Scientist: A histidine sits on a strand in the middle of this site on bacterial protein archease.

The target sequence is: MPFEYFEVTAEVGIRAWGSTLSEAFAEAARALFELMVDTRSVRPQKTLSLELSAESLEVLVADWLNRLILERDRTGCVFSEFHVAVTPHKQGFTLIGEICGEPLDRARHDPRIDVKAVTYNHLRVLQQPDRVQVECVLDI

The starting minibinder is: GKERRVAIIDYAARMAGLKDRLAEKHKDDPEKQEIILEYQEKTYDLAADSVAADDGSNDEDDIQAIKRQMDELYEELLRRLEQ

A model of the two together, with the target as the first chain:
């Protein structure tokens, strides 16, 4: 047959956890930026405030991480601090956050890979006593 | 300012997490689950309203007053769950 298929788009999975929703969401954001830069080299000089709502935790975590990618693209910044409170609210869940970082410095931040988006493949928020875990697949 | 907003968010995250053991203890009590949910919503609203009212200052007395208000919400939760 005069056709073939070839692979496009690399992917990487994140698994992040904490003892609470807020901790797991913060660690997921840290994991995301660790893929892209050396976050230890990122000075928390500029801050951005954000607020999100969603009907499910899975949609909320995808919106959270995709919003961080959007803010990176919009501002040219990379981030190293992720302060977030996640809680049930009304008929869903809400997040308030403050993220801190600085404009990308290619010489100091050691750029690694570019993450384009969070996909909905393997998107899960698992809640257990004393442990919350976030899993998702990223489009790189 | 930044210090104020971060302190409020971090404390709100901590106070929201304190309910986890209480939520498990009362998992089969729908009236108490509703009380816990009201606590979570009040804590979020206090945090969100406080961040929205930010005037750029990092006044430590103001930060501590907001934290005390969150402490009061948690103490009220405990009192309501004892009934």

How do they meet?

Colleague: Every structure and outcome here is a computer prediction, not a measurement. On binder helix 1, V6, I9 and D10 surround that histidine, target H83, while K2 and R5 form salt bridges with target E81 and E98. Helix 2 lies against the target's T87 to K90 stretch. Each candidate is compared with the parent sequence, the best design so far.

Scientist: How does K2R affect the bound state?

Colleague: It is predicted to be essentially unaltered, so the parent stays. Arginine keeps the salt bridge to target E81, though it loses lysine's hydrogen bond to the target's P44 backbone.

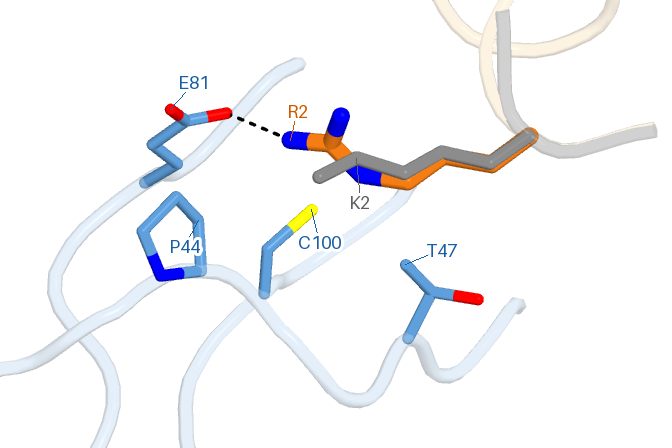
K2R is shown with the old side chain gray, the new one orange, and target P44, T47, E81 and C100 blue. Only one of the repeated predictions is pictured each time, with dashes for its possible hydrogen bonds; the description keeps to bonds found in a majority of the models.

Scientist: Is L37V predicted to improve on the parent sequence?

Colleague: Yes, and it is carried forward. This helix 2 leucine only grazes target P88, and valine makes no lasting contact, so the contacts don't explain the gain.

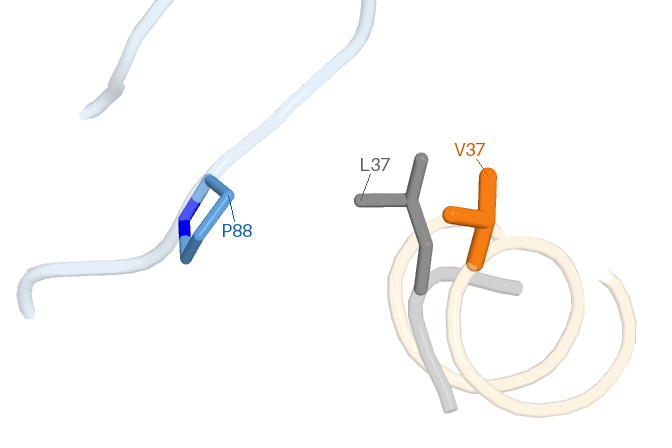
L37V is shown beside target P88.

Scientist: Is A13E a gain-of-binding swap?

Colleague: No, predicted binding falls sharply. Alanine rests against target A85, whereas the glutamate candidate cannot be placed reliably. There may be no room for a long, charged side chain.

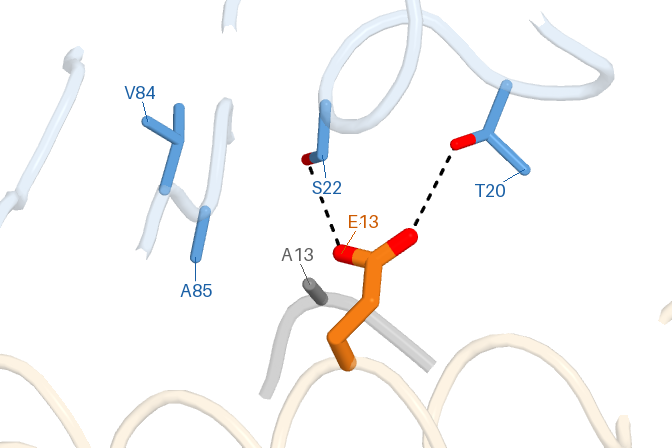
A13E appears with target T20, S22, V84 and A85.

Scientist: Does binding survive R5P intact?

Colleague: No, it is expected to weaken greatly. Hydrogen bonds to target T47 and S49 vanish with the E98 salt bridge, and binder K2 loses its own bridge. Proline may also distort the helix.

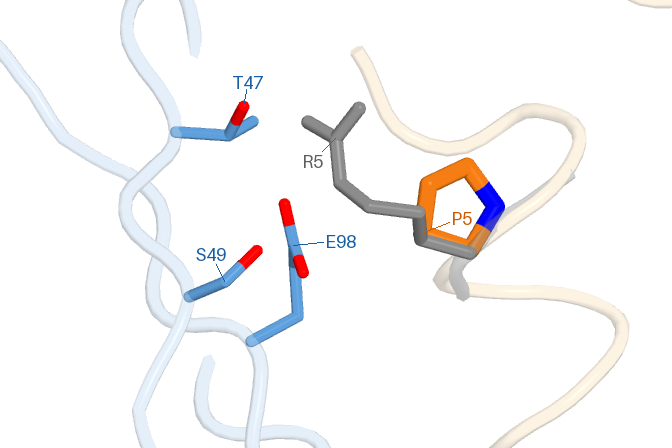
R5P is drawn with target T47, S49 and E98.

Scientist: Should E41H go into affinity maturation?

Colleague: No, it seems to undermine modelled binding. Histidine keeps the hydrogen bond to the target's K90 backbone but loses the one to H89, for which a carboxylate may be the better partner.

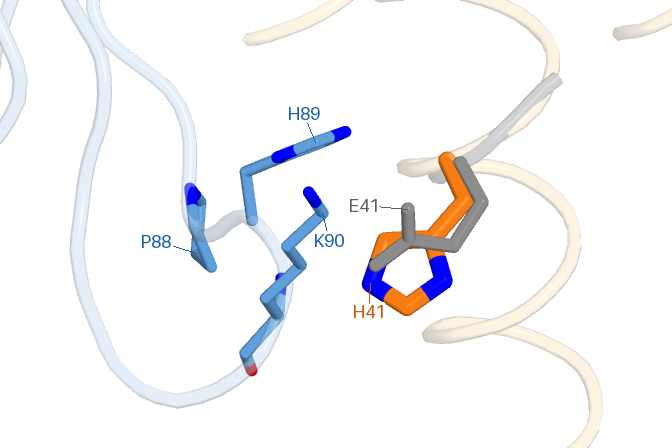
E41H is shown with target P88, H89 and K90.

Scientist: What does V6M do to the bound state?

Colleague: It is predicted to destabilise it. Methionine keeps valine's contacts and reaches target C100, but binder K2 loses its hold on target C100 and E81. The longer side chain probably crowds its neighbour.

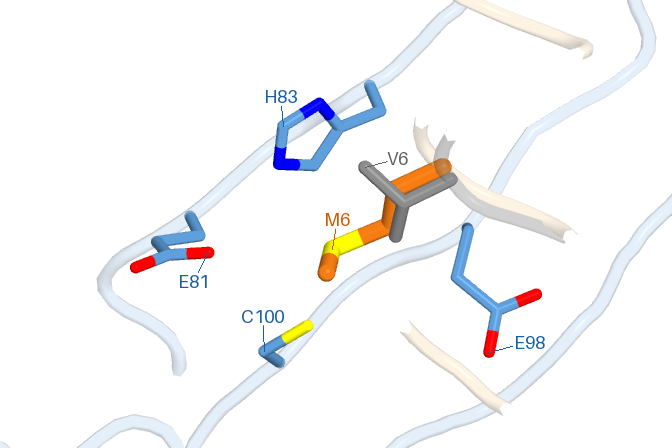
V6M appears with target E81, H83, E98 and C100.

Scientist: Is D10H/A48S an improvement on the parent?

Colleague: No, it is a large predicted step backward, with no dependable binding arrangement. In the parent, D10 hydrogen-bonds to target H83, and binder A48 just brushes target I96. Either swap could be responsible.

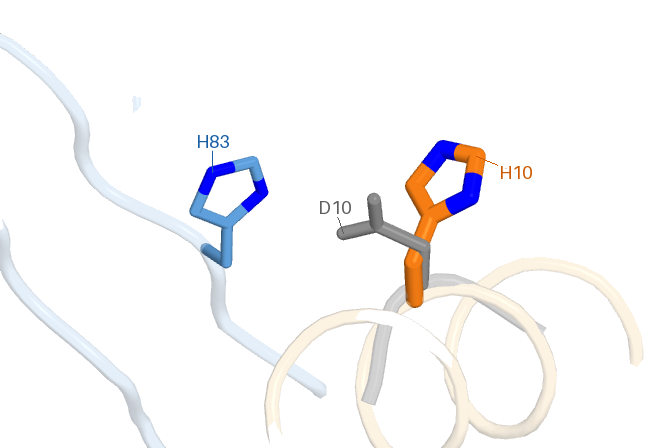
D10H is overlaid on the parent's pose beside target H83.

Scientist: Does R5Y/Y44F count as a gain of binding?

Colleague: No, it loses much of its computed binding, and the binder shifts. Position 5 leaves target T47, S49 and E98 for E51, while position 44 moves from around target T87 toward H83 and E98. The effects of the swaps can't be separated here.

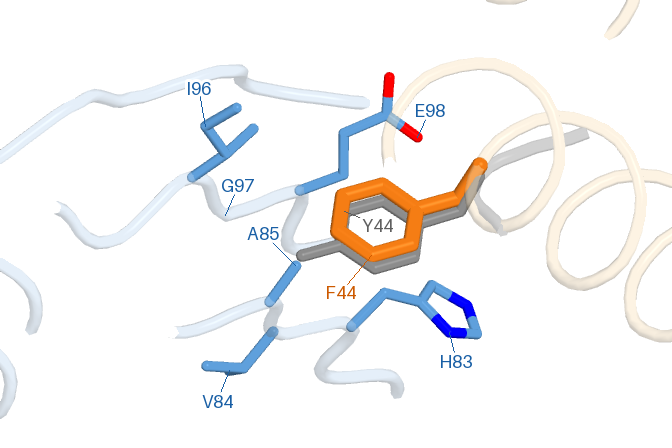
Y44F is shown with target H83, A85, I96 and E98, the parent overlaid on the candidate's pose.

Scientist: Does binding come through K2W intact?

Colleague: No, it weakens severely in the prediction. Tryptophan lies against target T47, E81 and C100, but loses the salt bridge and backbone hydrogen bond. Bulk apparently cannot replace charge.

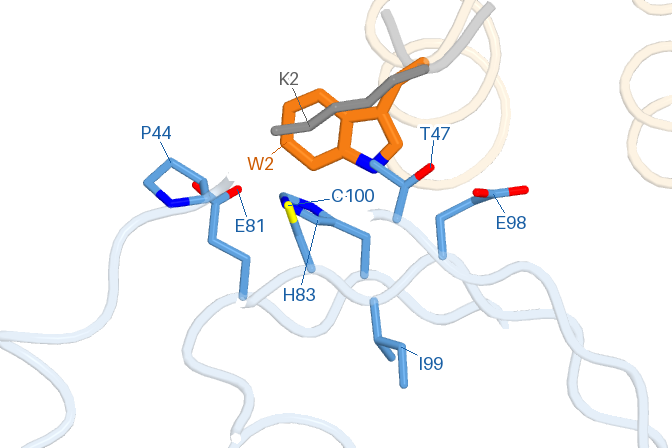
K2W appears with target P44, T47, E81 and C100.

Scientist: Does A13G/Y44F belong in affinity maturation?

Colleague: It is optional, as predicted binding is about the same, and the parent stays. Glycine only skims target A85. Phenylalanine loses the hydrogen bond to target E51 but keeps the ring's packing and adds target I96, suggesting the hydroxyl is dispensable.

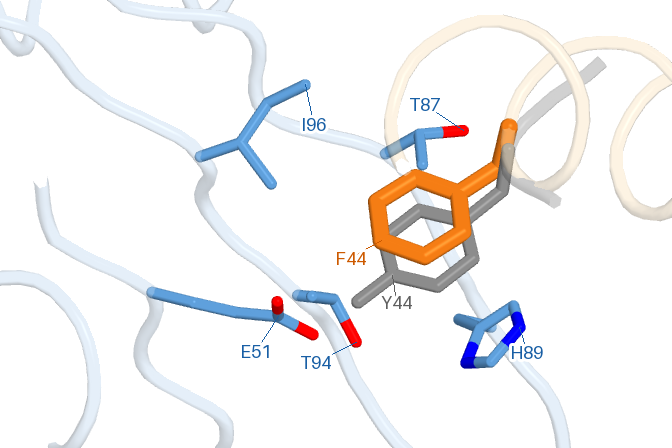
Y44F is drawn with target E51, T87, H89, T94 and I96.

Scientist: How would you describe the bound state with D10L?

Colleague: It is strongly destabilised in the modelling, which finds no trustworthy placement. Leucine is close to aspartate in size but cannot hydrogen-bond to target H83, so that polar pairing probably matters.

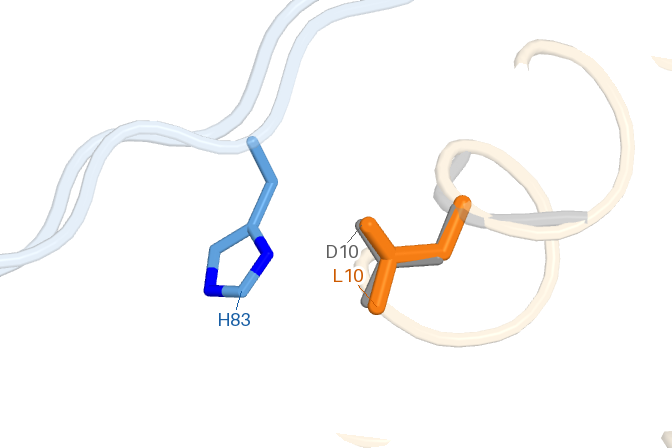
D10L is superimposed on the parent's pose next to target H83.

Scientist: Is V6Y expected to beat the parent?

Colleague: No, it falls far behind. Tyrosine still touches target H83 and E98, but binder K2 loses its bridge to target E81, and binder R5 its hydrogen bond to target S49. Again, bulk seems to disturb the neighbours.

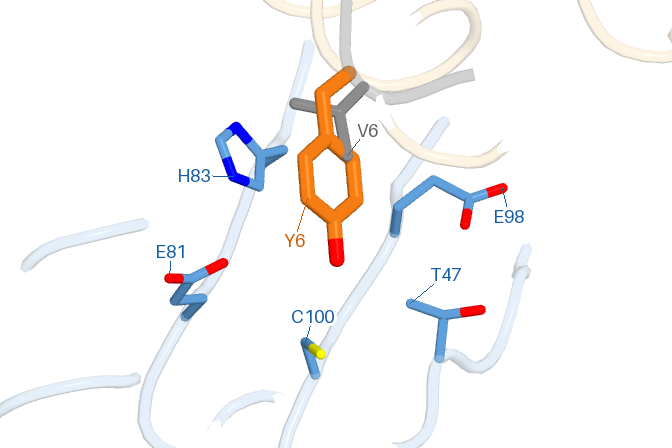
V6Y is shown with target E81, H83, E98 and C100.

Scientist: Would you call K2I a gain-of-binding swap?

Colleague: No, the predicted loss is large. Of lysine's target contacts, only T47 remains. Short, uncharged isoleucine has nothing to offer target E81.

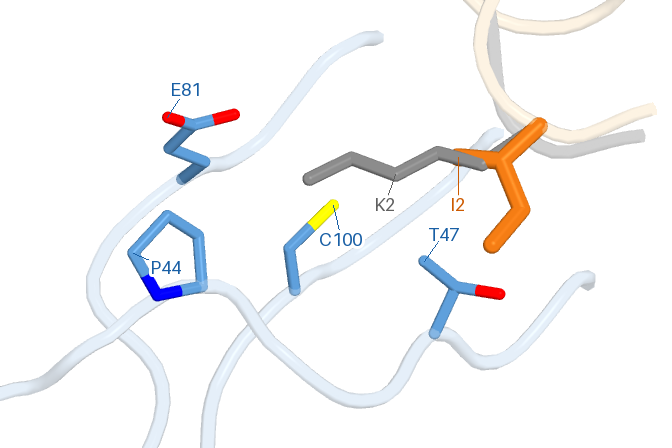
K2I appears with target P44, T47, E81 and C100.

Scientist: Does binding hold up under R5M?

Colleague: No, it is computed to weaken. Methionine still leans on target E98, but cannot reproduce arginine's salt bridge there or its hydrogen bonds to target T47 and S49.

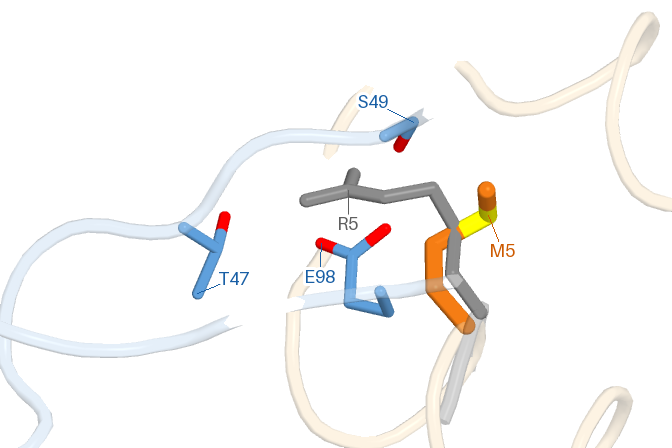
R5M is drawn with target T47, S49 and E98.

Scientist: Should Y44N enter affinity maturation?

Colleague: Yes, it seems to boost predicted binding, and it joins L37V in the parent sequence. Asparagine gives up target E51, H89 and T94, but stays against T87 and now hydrogen-bonds to it. A compact amide may suit that threonine better than a ring.

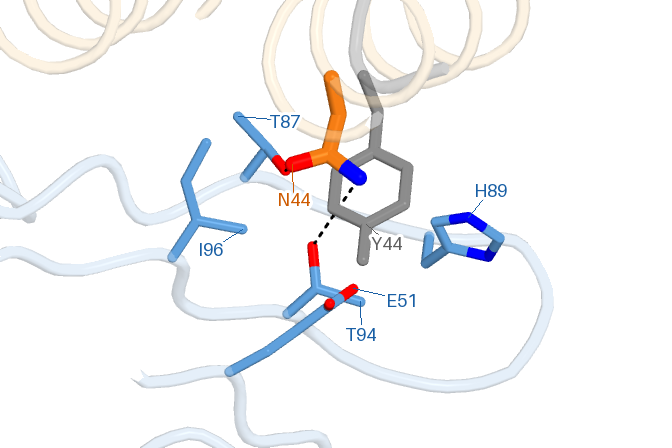
Y44N is shown with target E51, T87, H89 and T94.

Scientist: What is the impact of K2R/V37L on the bound state?

Colleague: It is predicted to be stabilised, and this candidate becomes the parent. Arginine keeps the bridge to target E81. The restored leucine now nestles against target P88, H89 and K90, where valine had no stable contact. Earlier, K2R was neutral and valine beat leucine, so context seems to matter, though neither swap alone can be credited.

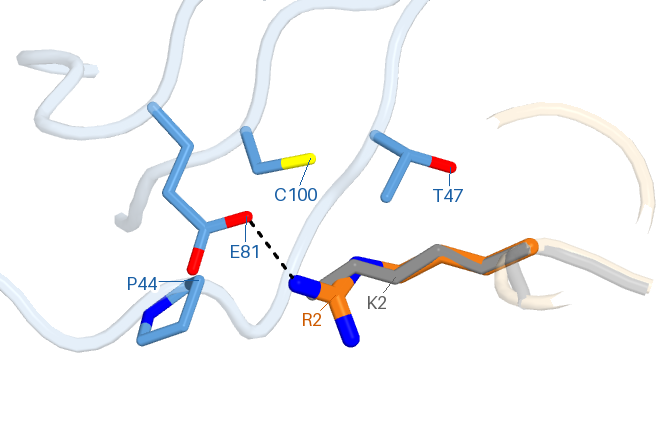
K2R appears with target P44, T47, E81 and C100.

Scientist: Does R5M/R21I improve on that parent?

Colleague: No, it is a major predicted setback, with no reliable docking. It removes the arginine that grips target E98, along with one that only grazes target D130. R5M was harmful alone, but R21I's share is unknown.

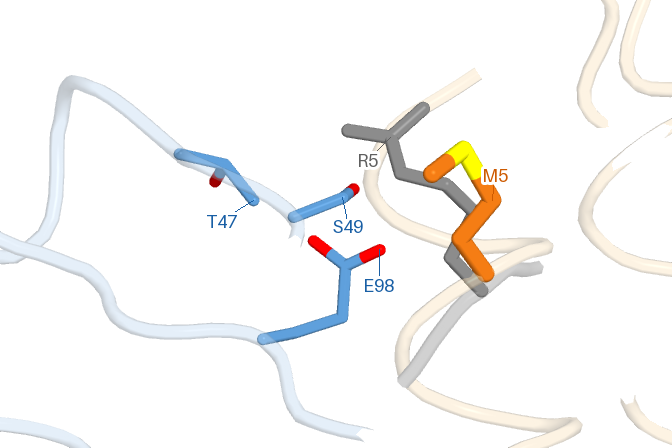
R5M is shown beside target T47, S49 and E98.

Scientist: Does Q40K gain binding?

Colleague: No, modelled binding drops steeply. Both side chains rest on target P88, so the contacts leave this unexplained.

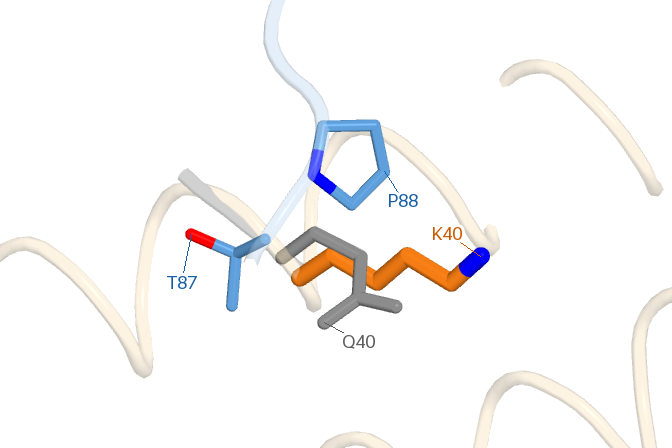
Q40K is drawn with target T87 and P88.

Scientist: Is binding intact after R5T?

Colleague: No, it is expected to be far weaker. Threonine touches target E98 but loses all of arginine's polar bonds. Helix 2 also sheds packing against target P88, H89 and K90, despite a new hydrogen bond from binder N44 to the target's P88 backbone.

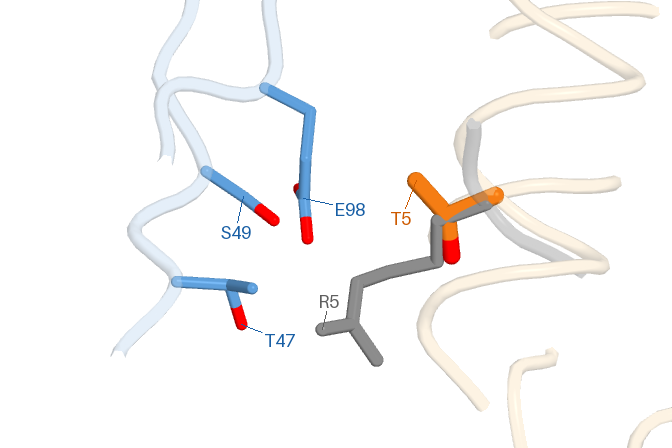
R5T appears with target T47, S49 and E98.

Scientist: Which design comes out best?

Colleague: The one carrying K2R/Y44N relative to the start, with position 37 back at leucine. It is predicted to bind far better than the starting design, with a confidently modelled interface.

Its sequence is: GRERRVAIIDYAARMAGLKDRLAEKHKDDPEKQEIILEYQEKTNDLAADSVAADDGSNDEDDIQAIKRQMDELYEELLRRLEQ

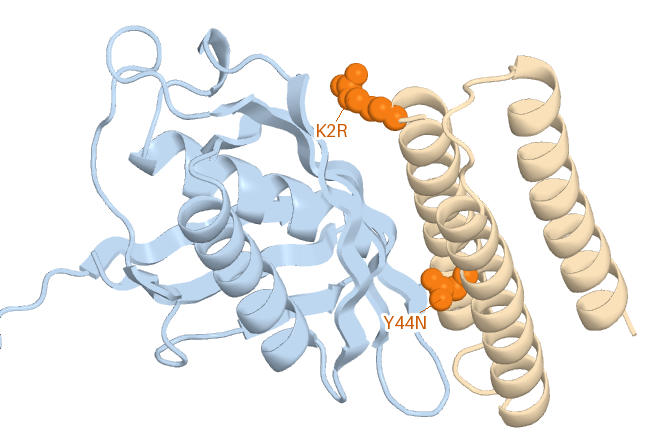
The final complex shows the target in pale blue, the binder in pale orange, and the K2R and Y44N side chains as orange spheres.

Scientist: So what does this target want from a binder?

Colleague: On helix 1, the predictions favor long, positive side chains facing the target's glutamates: lysine or arginine at 2 for target E81, and arginine at 5 for target E98, T47 and S49. Around target H83, they favor compact valine at 6 and hydrogen-bonding aspartate at 10, with a small residue at 13 against target A85. Binder I9 packs across the strands, though no swap tests it.

On helix 2, they favor glutamine at 40 against target P88, glutamate at 41 for target H89 and K90, and asparagine at 44, which hydrogen-bonds to target T87 and T94 in the final design. Leucine at 37 covers the target's loop there, but its value appears to depend on the surrounding sequence.

They argue against uncharged residues at binder positions 2 and 5, bulk at 6, leucine at 10, glutamate at 13, lysine at 40 and histidine at 41. Extra packing that costs a salt bridge looks like a poor trade on this surface.